Designing a nanobody against RsbW

A phenylalanine stands out on the target, the serine/threonine-protein kinase RsbW from Marinovum, where it meets aromatic rings from the starting nanobody. The surrounding site is mostly helical and mixes charged and nonpolar residues. Every structure and binding outcome described here is computed rather than measured.

Target: MEPVAKPRITAHRISLNTRTGGLAVRNLLGEAMVALADWGHPAEARSAVELVLAEALNNVVEHGYGFREGGPLGLEMELTAETLTCTITDHGRPFPDEALPEGRAASLEGPTAELPEGGFGWHLIRQMTSDLHYQRNDGRSKLTLHFSVV

Starting binder: DVQLVESGGGLVQPGGSLRLSCAASGFTFDDYVMGWFRQAPGKEREFIGAIYIKVGAPFYAVSVKGRFTISRDNSKNTLYLQMNSLRPEDTAVYYCAARDFLSARPSGDFDYWGQGTLVTVSS

Modelled complex:
Amino acid sequence: MEPVAKPRITAHRISLNTRTGGLAVRNLLGEAMVALADWGHPAEARSAVELVLAEALNNVVEHGYGFREGGPLGLEMELTAETLTCTITDHGRPFPDEALPEGRAASLEGPTAELPEGGFGWHLIRQMTSDLHYQRNDGRSKLTLHFSVV
Amino acid sequence: DVQLVESGGGLVQPGGSLRLSCAASGFTFDDYVMGWFRQAPGKEREFIGAIYIKVGAPFYAVSVKGRFTISRDNSKNTLYLQMNSLRPEDTAVYYCAARDFLSARPSGDFDYWGQGTLVTVSS
């Protein structure tokens, strides 16, 4: 009897949309975490994804919208056997020079200074993702984050 | 009410070690990023390092990397700073701080701060 090969998870996809303000980020993440749980994504991995997405979404609220309410904010997730891909979309201001903040340990240097520009969140995001891509087109920003499942 | 209480400061010789503790209460520990800061007399407050409590992922300022270790004990709601190879320039008041990572806020803005504990490194 031949062993049954495990099917790839290629159809697990969700698109969530909201507008900034109030508990929008918290509610969006709650829906995202329910979806990942329903798809069988491991609990420890879900916790890391939640933290990274929270930091990324909060950066869009702060940087992209300046905490203005009503800004469009989207999260798309796709889970395969090898990768979870998360895409955050907004219509806020682009990052300076259309480049992501540096989040390396050296950017946390500051013997007499305030916290480094870009804060702790970009350090976490870069540490916990396998790939990170930012693009700006036609007034829309997209941040794509890849997490390795295995 | 949220409270952060640092302890473990004192006088230590250069090359020595100290372990600081920060006892936290009044919030769900796992939902927070906690950090250590220090302020020497006449200087601005300096970031030392932080840890995301839920996943136990610490990171450090370059000035202390390799000498200081941040850890936590979730059963005691306590954050630790282990300081090794201490130097006179490490003399400062050390503060712990906490922020909720699920709420939008200005980068680097911590919601809660402890009272501080003094560390003096001198022969």

Numbering is sequential along each chain and follows no antibody scheme. The phenylalanine is target Phe120, touched by binder Phe59 in CDR2 and Phe110 in CDR3. These two loops supply most of the starting interface.

The first trial combines D31N in CDR1 with A57V in CDR2. Binder Asp31 has no lasting target contact, and Ala57 only grazes target Met128. The pair is expected to improve binding and is carried forward. Asn31 remains unengaged, while Val57 rests against target Leu124. The added nonpolar contact is a plausible cause, but neither replacement is tested alone.

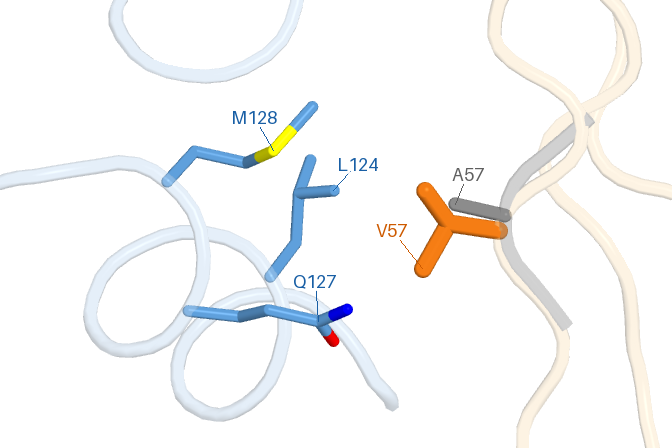
A57V, with the old side chain gray, the new one orange, and target Leu124, Gln127 and Met128 blue. Throughout, dashed lines are the polar contacts of just the one model drawn; the text goes by what most predictions agree on, which may be fewer bonds.

The binder is next altered by K54R. Its Lys54, in CDR2, lies along target Ser47 and Leu51 and forms a salt bridge with Glu50. The predicted grip tightens, and the replacement is kept. Arg54 preserves those contacts and adds hydrogen bonds to the side chain and backbone of Ser47. Its broad guanidinium group offers more donors than lysine's amine, which probably explains the gain.

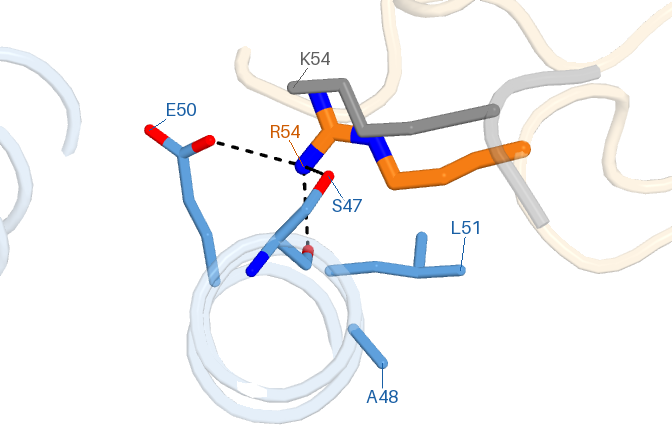
K54R beside target Ser47, Ala48, Glu50 and Leu51.

Now consider R54Y with F101I. Binder Arg54 holds target Ser47 and Glu50, while Phe101 in CDR3 covers target Leu51 and Ala54 and bonds through its backbone to Asn58. The predicted call is greatly reduced binding, so both are dropped. Tyr54 bonds to the backbone of target Glu44 but has no salt bridge, and Ile101 reaches only Leu51, which binder Tyr52 and Val55 no longer touch. Lost charge and thinner packing may both contribute.

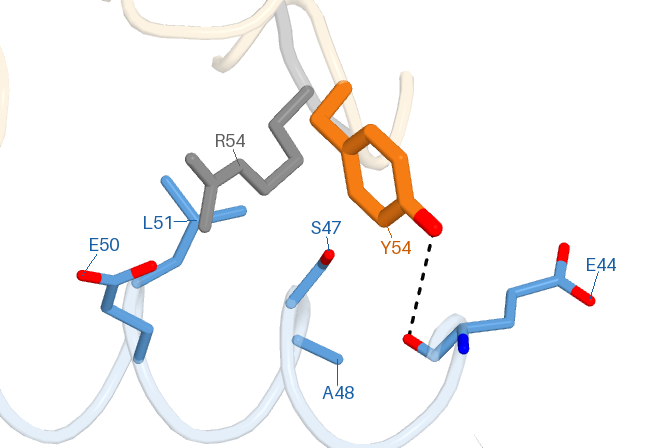
R54Y beside target Glu44, Ser47, Glu50 and Leu51.

D100Q replaces a CDR3 aspartate that forms a salt bridge with target Arg26. Next to the best design so far, this variant is predicted to bind far worse, and Asp100 stays. The binder cannot be placed reliably, so its new contacts are unknown. Glutamine can hydrogen bond but is neutral, suggesting that the charge matters.

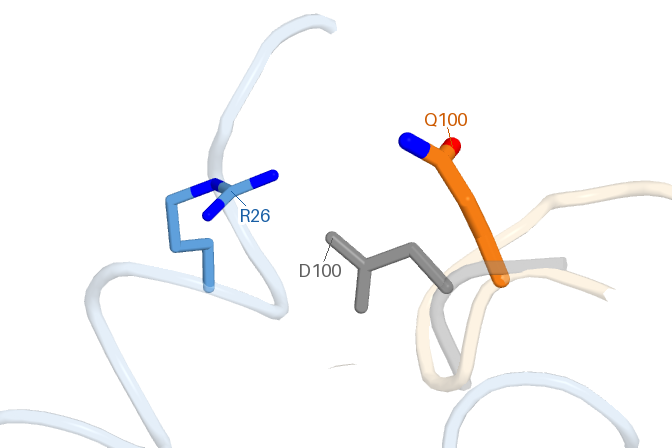
D100Q beside target Arg26.

L102Q changes a binder leucine that leans on the same target arginine. It is expected to weaken binding and is set aside. Gln102 still leans on Arg26 and adds hydrogen bonds to it and to target Glu50, so the contacts alone do not explain the loss. Perhaps the new bonds fail to repay the cost of stripping water from an amide.

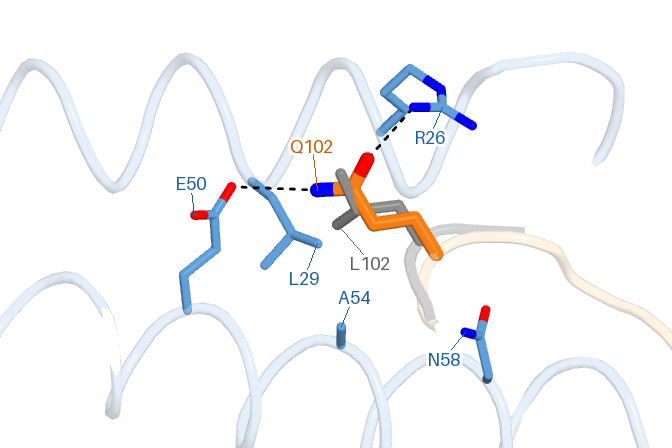
L102Q among target Arg26, Leu29, Glu50, Ala54 and Asn58.

The binder is then altered by A104W, where its alanine just brushes target Asn58, Val61 and Phe67. The modelled grip stays about as it was, and the replacement is not adopted. Trp104 spreads over target Val25, Arg26, Leu57 and Asn58, and the backbone bond to Asn58 passes from binder Phe101 to Arg105. More contact brings no clear benefit, possibly because accommodating so large a ring has its own cost.

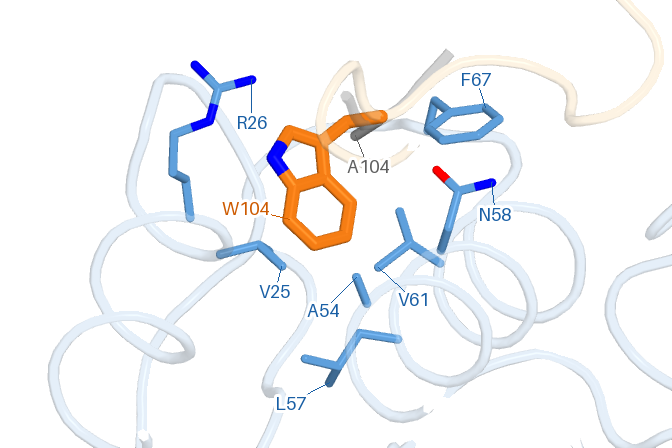
A104W among target Val25, Arg26, Leu57, Asn58, Val61 and Phe67.

Take F101N together with S103K. Binder Phe101 covers target Leu51 and Ala54, and both old residues bond through their backbones to target Asn58. The prediction is reduced binding, and neither is kept. Lys103 retains its backbone bond, but Asn101 touches only Leu51, and binder Leu102 leaves target Arg26. Loss of the ring is a likely factor, though the lysine's share cannot be separated.

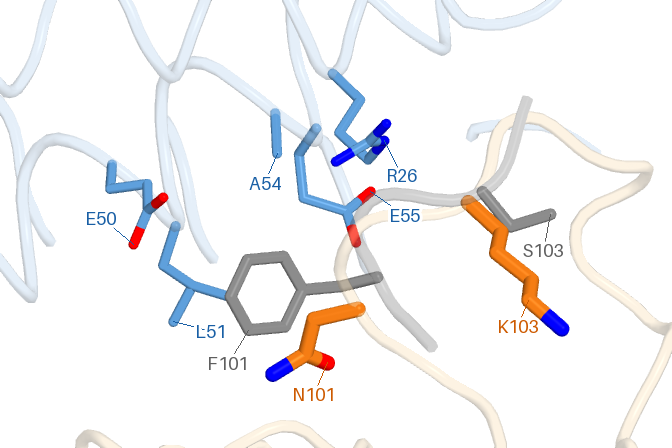
F101N and S103K near target Arg26, Glu50, Leu51, Ala54 and Glu55.

R54H and G108Y change the binder arginine paired with target Glu50 and a CDR3 glycine that skims target Leu115. Against the best design so far, the variant is computed to bind far worse and is discarded. No dependable bound arrangement emerges. Histidine is shorter than arginine and mostly neutral, while tyrosine needs much more room than glycine, so either could be responsible.

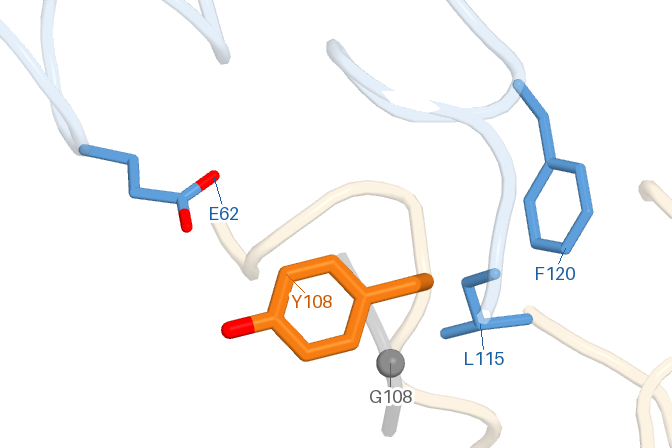
G108Y near target Glu62, Leu115 and Phe120.

F101Y adds a hydroxyl to the binder ring lying on target Leu51 and Ala54. This is expected to weaken binding, so Phe101 remains. Tyr101 keeps the old contacts and also touches and hydrogen bonds to target Glu50. Nothing there accounts for the decline, although partly burying a hydroxyl beside a carboxylate may be costly.

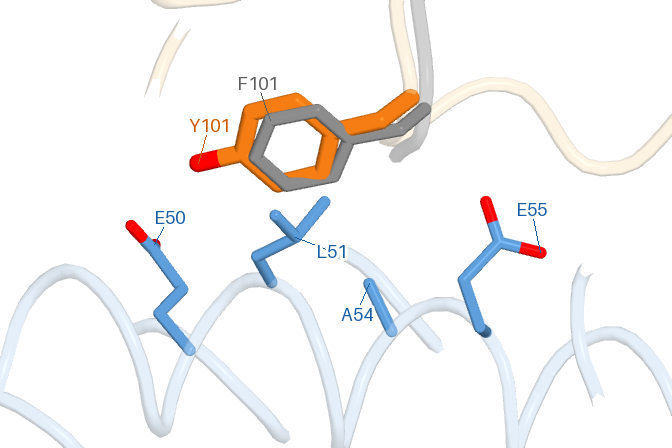
F101Y beside target Glu50, Leu51, Ala54 and Glu55.

With R54A, the binder trims the side chain that engages target Ser47, Glu50 and Leu51. Its predicted grip loosens greatly, and arginine is retained. Ala54 makes no persistent target contact. This single replacement suggests that the arginine's packing and polar bonds together carry considerable weight.

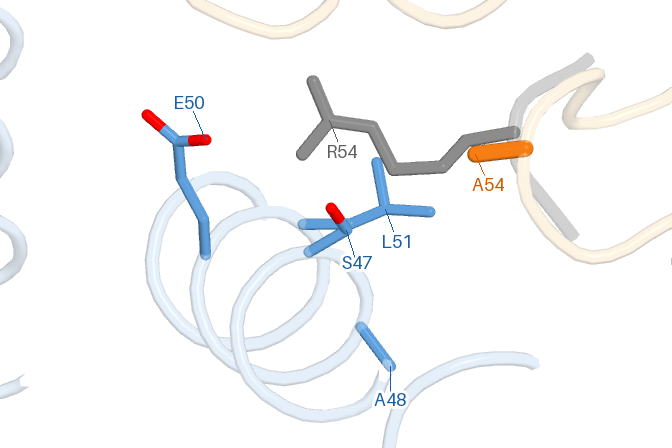
R54A beside target Ser47, Ala48, Glu50 and Leu51.

Look next at R54L, which puts leucine in place of the same arginine beside target Ser47, Glu50 and Leu51. The predicted call is reduced binding, and the replacement is dropped. Leu54 still lies against Ser47 and Leu51, without the hydrogen bonds or salt bridge. The loss is smaller than with alanine, so packing appears to supply part of what this position needs.

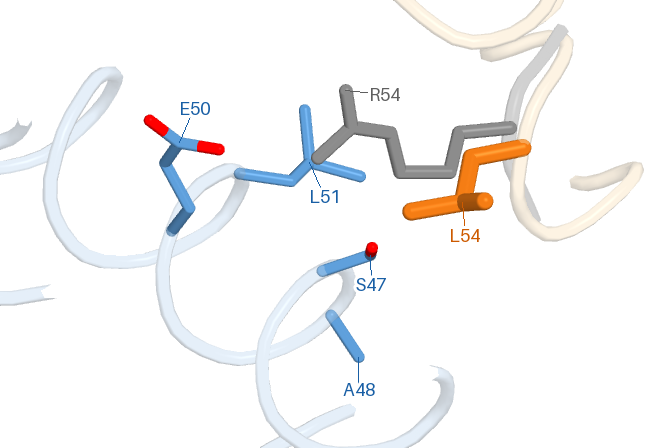
R54L beside target Ser47, Ala48, Glu50 and Leu51.

D100I exchanges the binder aspartate paired with target Arg26 for a branched hydrocarbon. Compared with the best design so far, the variant is predicted to bind far worse and is rejected. Its position on the target is uncertain. Both a polar and a nonpolar neutral residue now fare poorly here, strengthening the inference that the salt bridge matters.

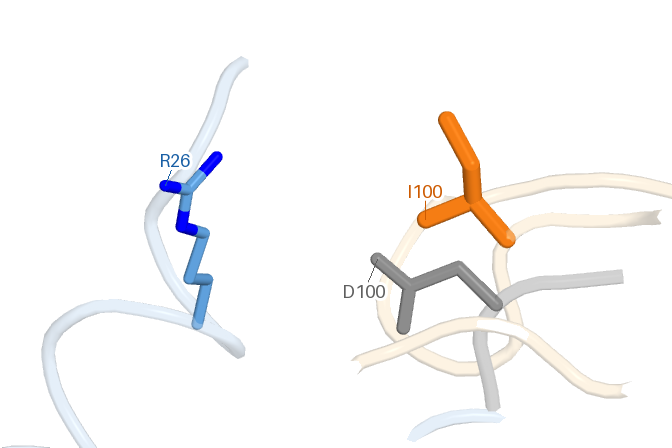
D100I beside target Arg26.

A104I enlarges the binder alanine that scarcely reaches target Asn58, Val61 and Phe67. It is expected to improve binding and joins the best design so far. Ile104 nestles against all three and target Val25. The backbone bond to Asn58 moves from binder Phe101 to Arg105, as it does with tryptophan, so that shift alone is an unlikely explanation. Shape seems more important, since isoleucine fits against Val61 and Phe67 where tryptophan does not.

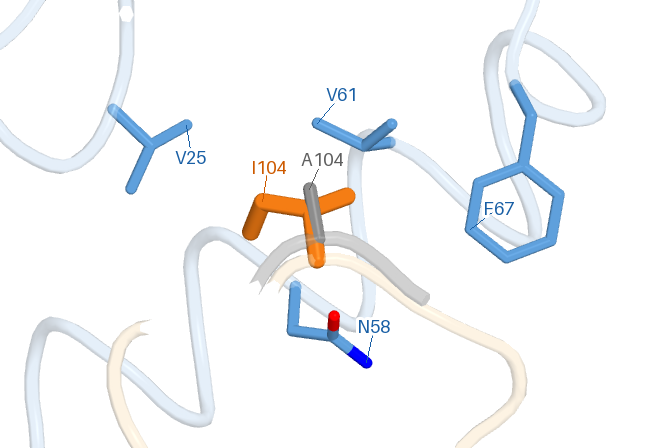
A104I among target Val25, Asn58, Val61 and Phe67.

The binder is now altered by F59R, at a ring resting on target Phe120 and His123. Its computed grip loosens, and Phe59 stays. Arg59 touches both residues and bonds to the backbones of target Gly103 and Arg104. Elsewhere, binder Phe47, Val55 and Ser107 lose contact with target Phe120, Ala48 and Gly118, respectively. Those scattered losses may outweigh the new bonds.

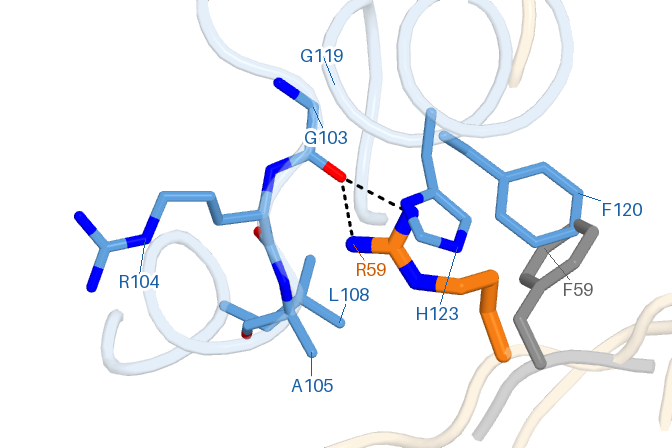
F59R near target Gly103, Arg104, Phe120 and His123.

Turn to Y52I. Binder Tyr52, in CDR2, sits among target Leu51, Glu55, Phe120 and Leu124 and hydrogen bonds to Glu55. The prediction is sharply reduced binding, so tyrosine is kept. The variant docks differently, with Ile52 against target Ser47 and Glu50. The tyrosine's ring and hydroxyl probably help set the orientation of the whole binder.

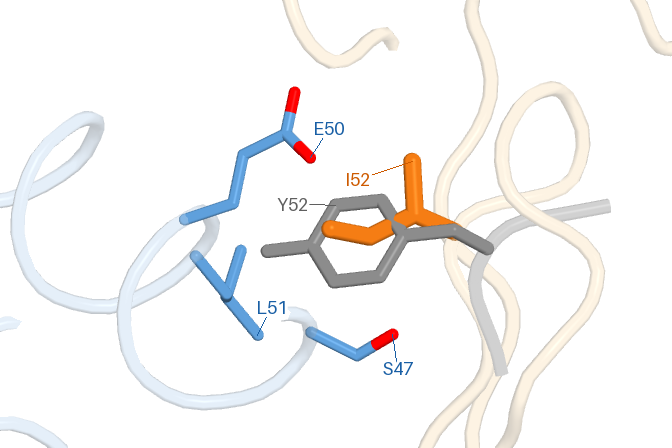
Y52I near target Ser47, Glu50 and Leu51, with the old binder laid onto the new pose.

S103T adds a methyl group to a binder serine that now only lightly meets target Arg26 and Asn58. Next to the best design so far, the variant is predicted to bind about equally well, and serine remains. Thr103 hydrogen bonds to Arg26, while binder Leu102 shifts from Arg26 to target Glu50. The gains and losses may simply cancel.

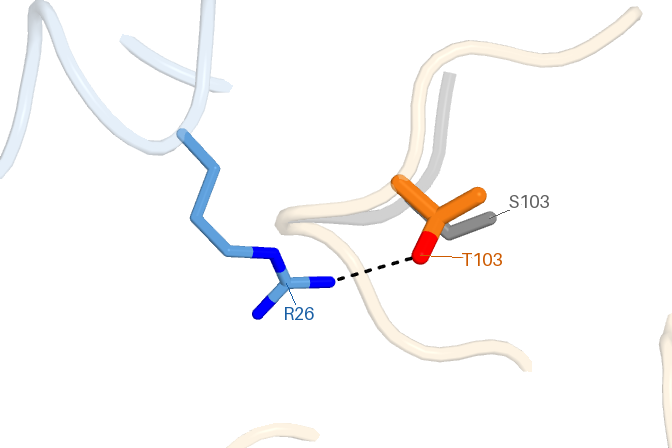
S103T beside target Arg26.

V57A and I104A restore two starting alanines. Binder Val57 touches target Leu124, and Ile104 lies against target Val25, Asn58, Val61 and Phe67. The pair is expected to weaken binding and is not adopted. Both alanines make only glancing contact, although the backbones of binder Phe101 and Ser103 regain bonds to Asn58 as Arg105 loses its own. Reduced nonpolar packing is the likely cause, but this trial cannot divide it between the positions.

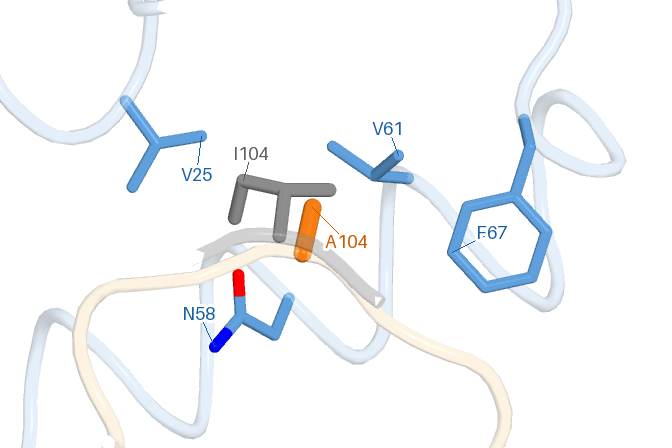
I104A among target Val25, Asn58, Val61 and Phe67.

The best design overall carries D31N, K54R, A57V and A104I. It is predicted to bind far better than the start, and its interface is modelled with confidence.

Final binder: DVQLVESGGGLVQPGGSLRLSCAASGFTFDNYVMGWFRQAPGKEREFIGAIYIRVGVPFYAVSVKGRFTISRDNSKNTLYLQMNSLRPEDTAVYYCAARDFLSIRPSGDFDYWGQGTLVTVSS

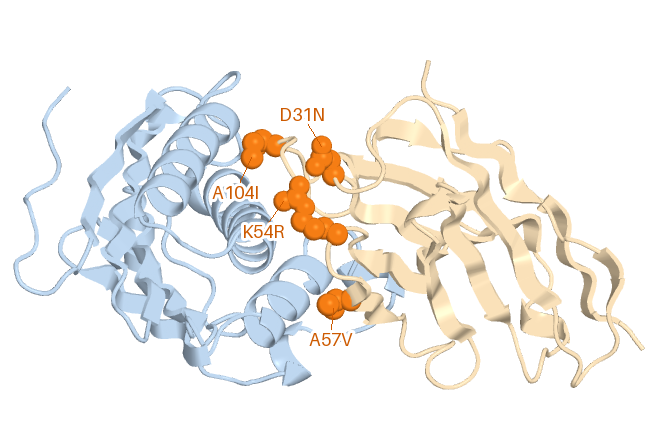
The final complex, with the target pale blue, the binder pale orange, and side chains that differ from the start as orange spheres.

The predictions favor a binder that combines close nonpolar packing with well-placed charges. In CDR2, that means tyrosine at 52 against target Glu55 and its nonpolar neighbors, arginine at 54 for target Ser47 and Glu50, and phenylalanine at 59 against target Phe120 and His123. Valine at 57 probably helps by covering target Leu124. In CDR3, they favor aspartate at 100 and leucine at 102 for target Arg26, phenylalanine at 101 over target Leu51 and Ala54, and a medium-sized branched residue, isoleucine, at 104.

They argue against removing the charges at binder positions 54 and 100, giving up the ring at 52, or putting more polar side chains at 59, 101 and 102. At those three positions, even replacements that add hydrogen bonds lower the predicted affinity.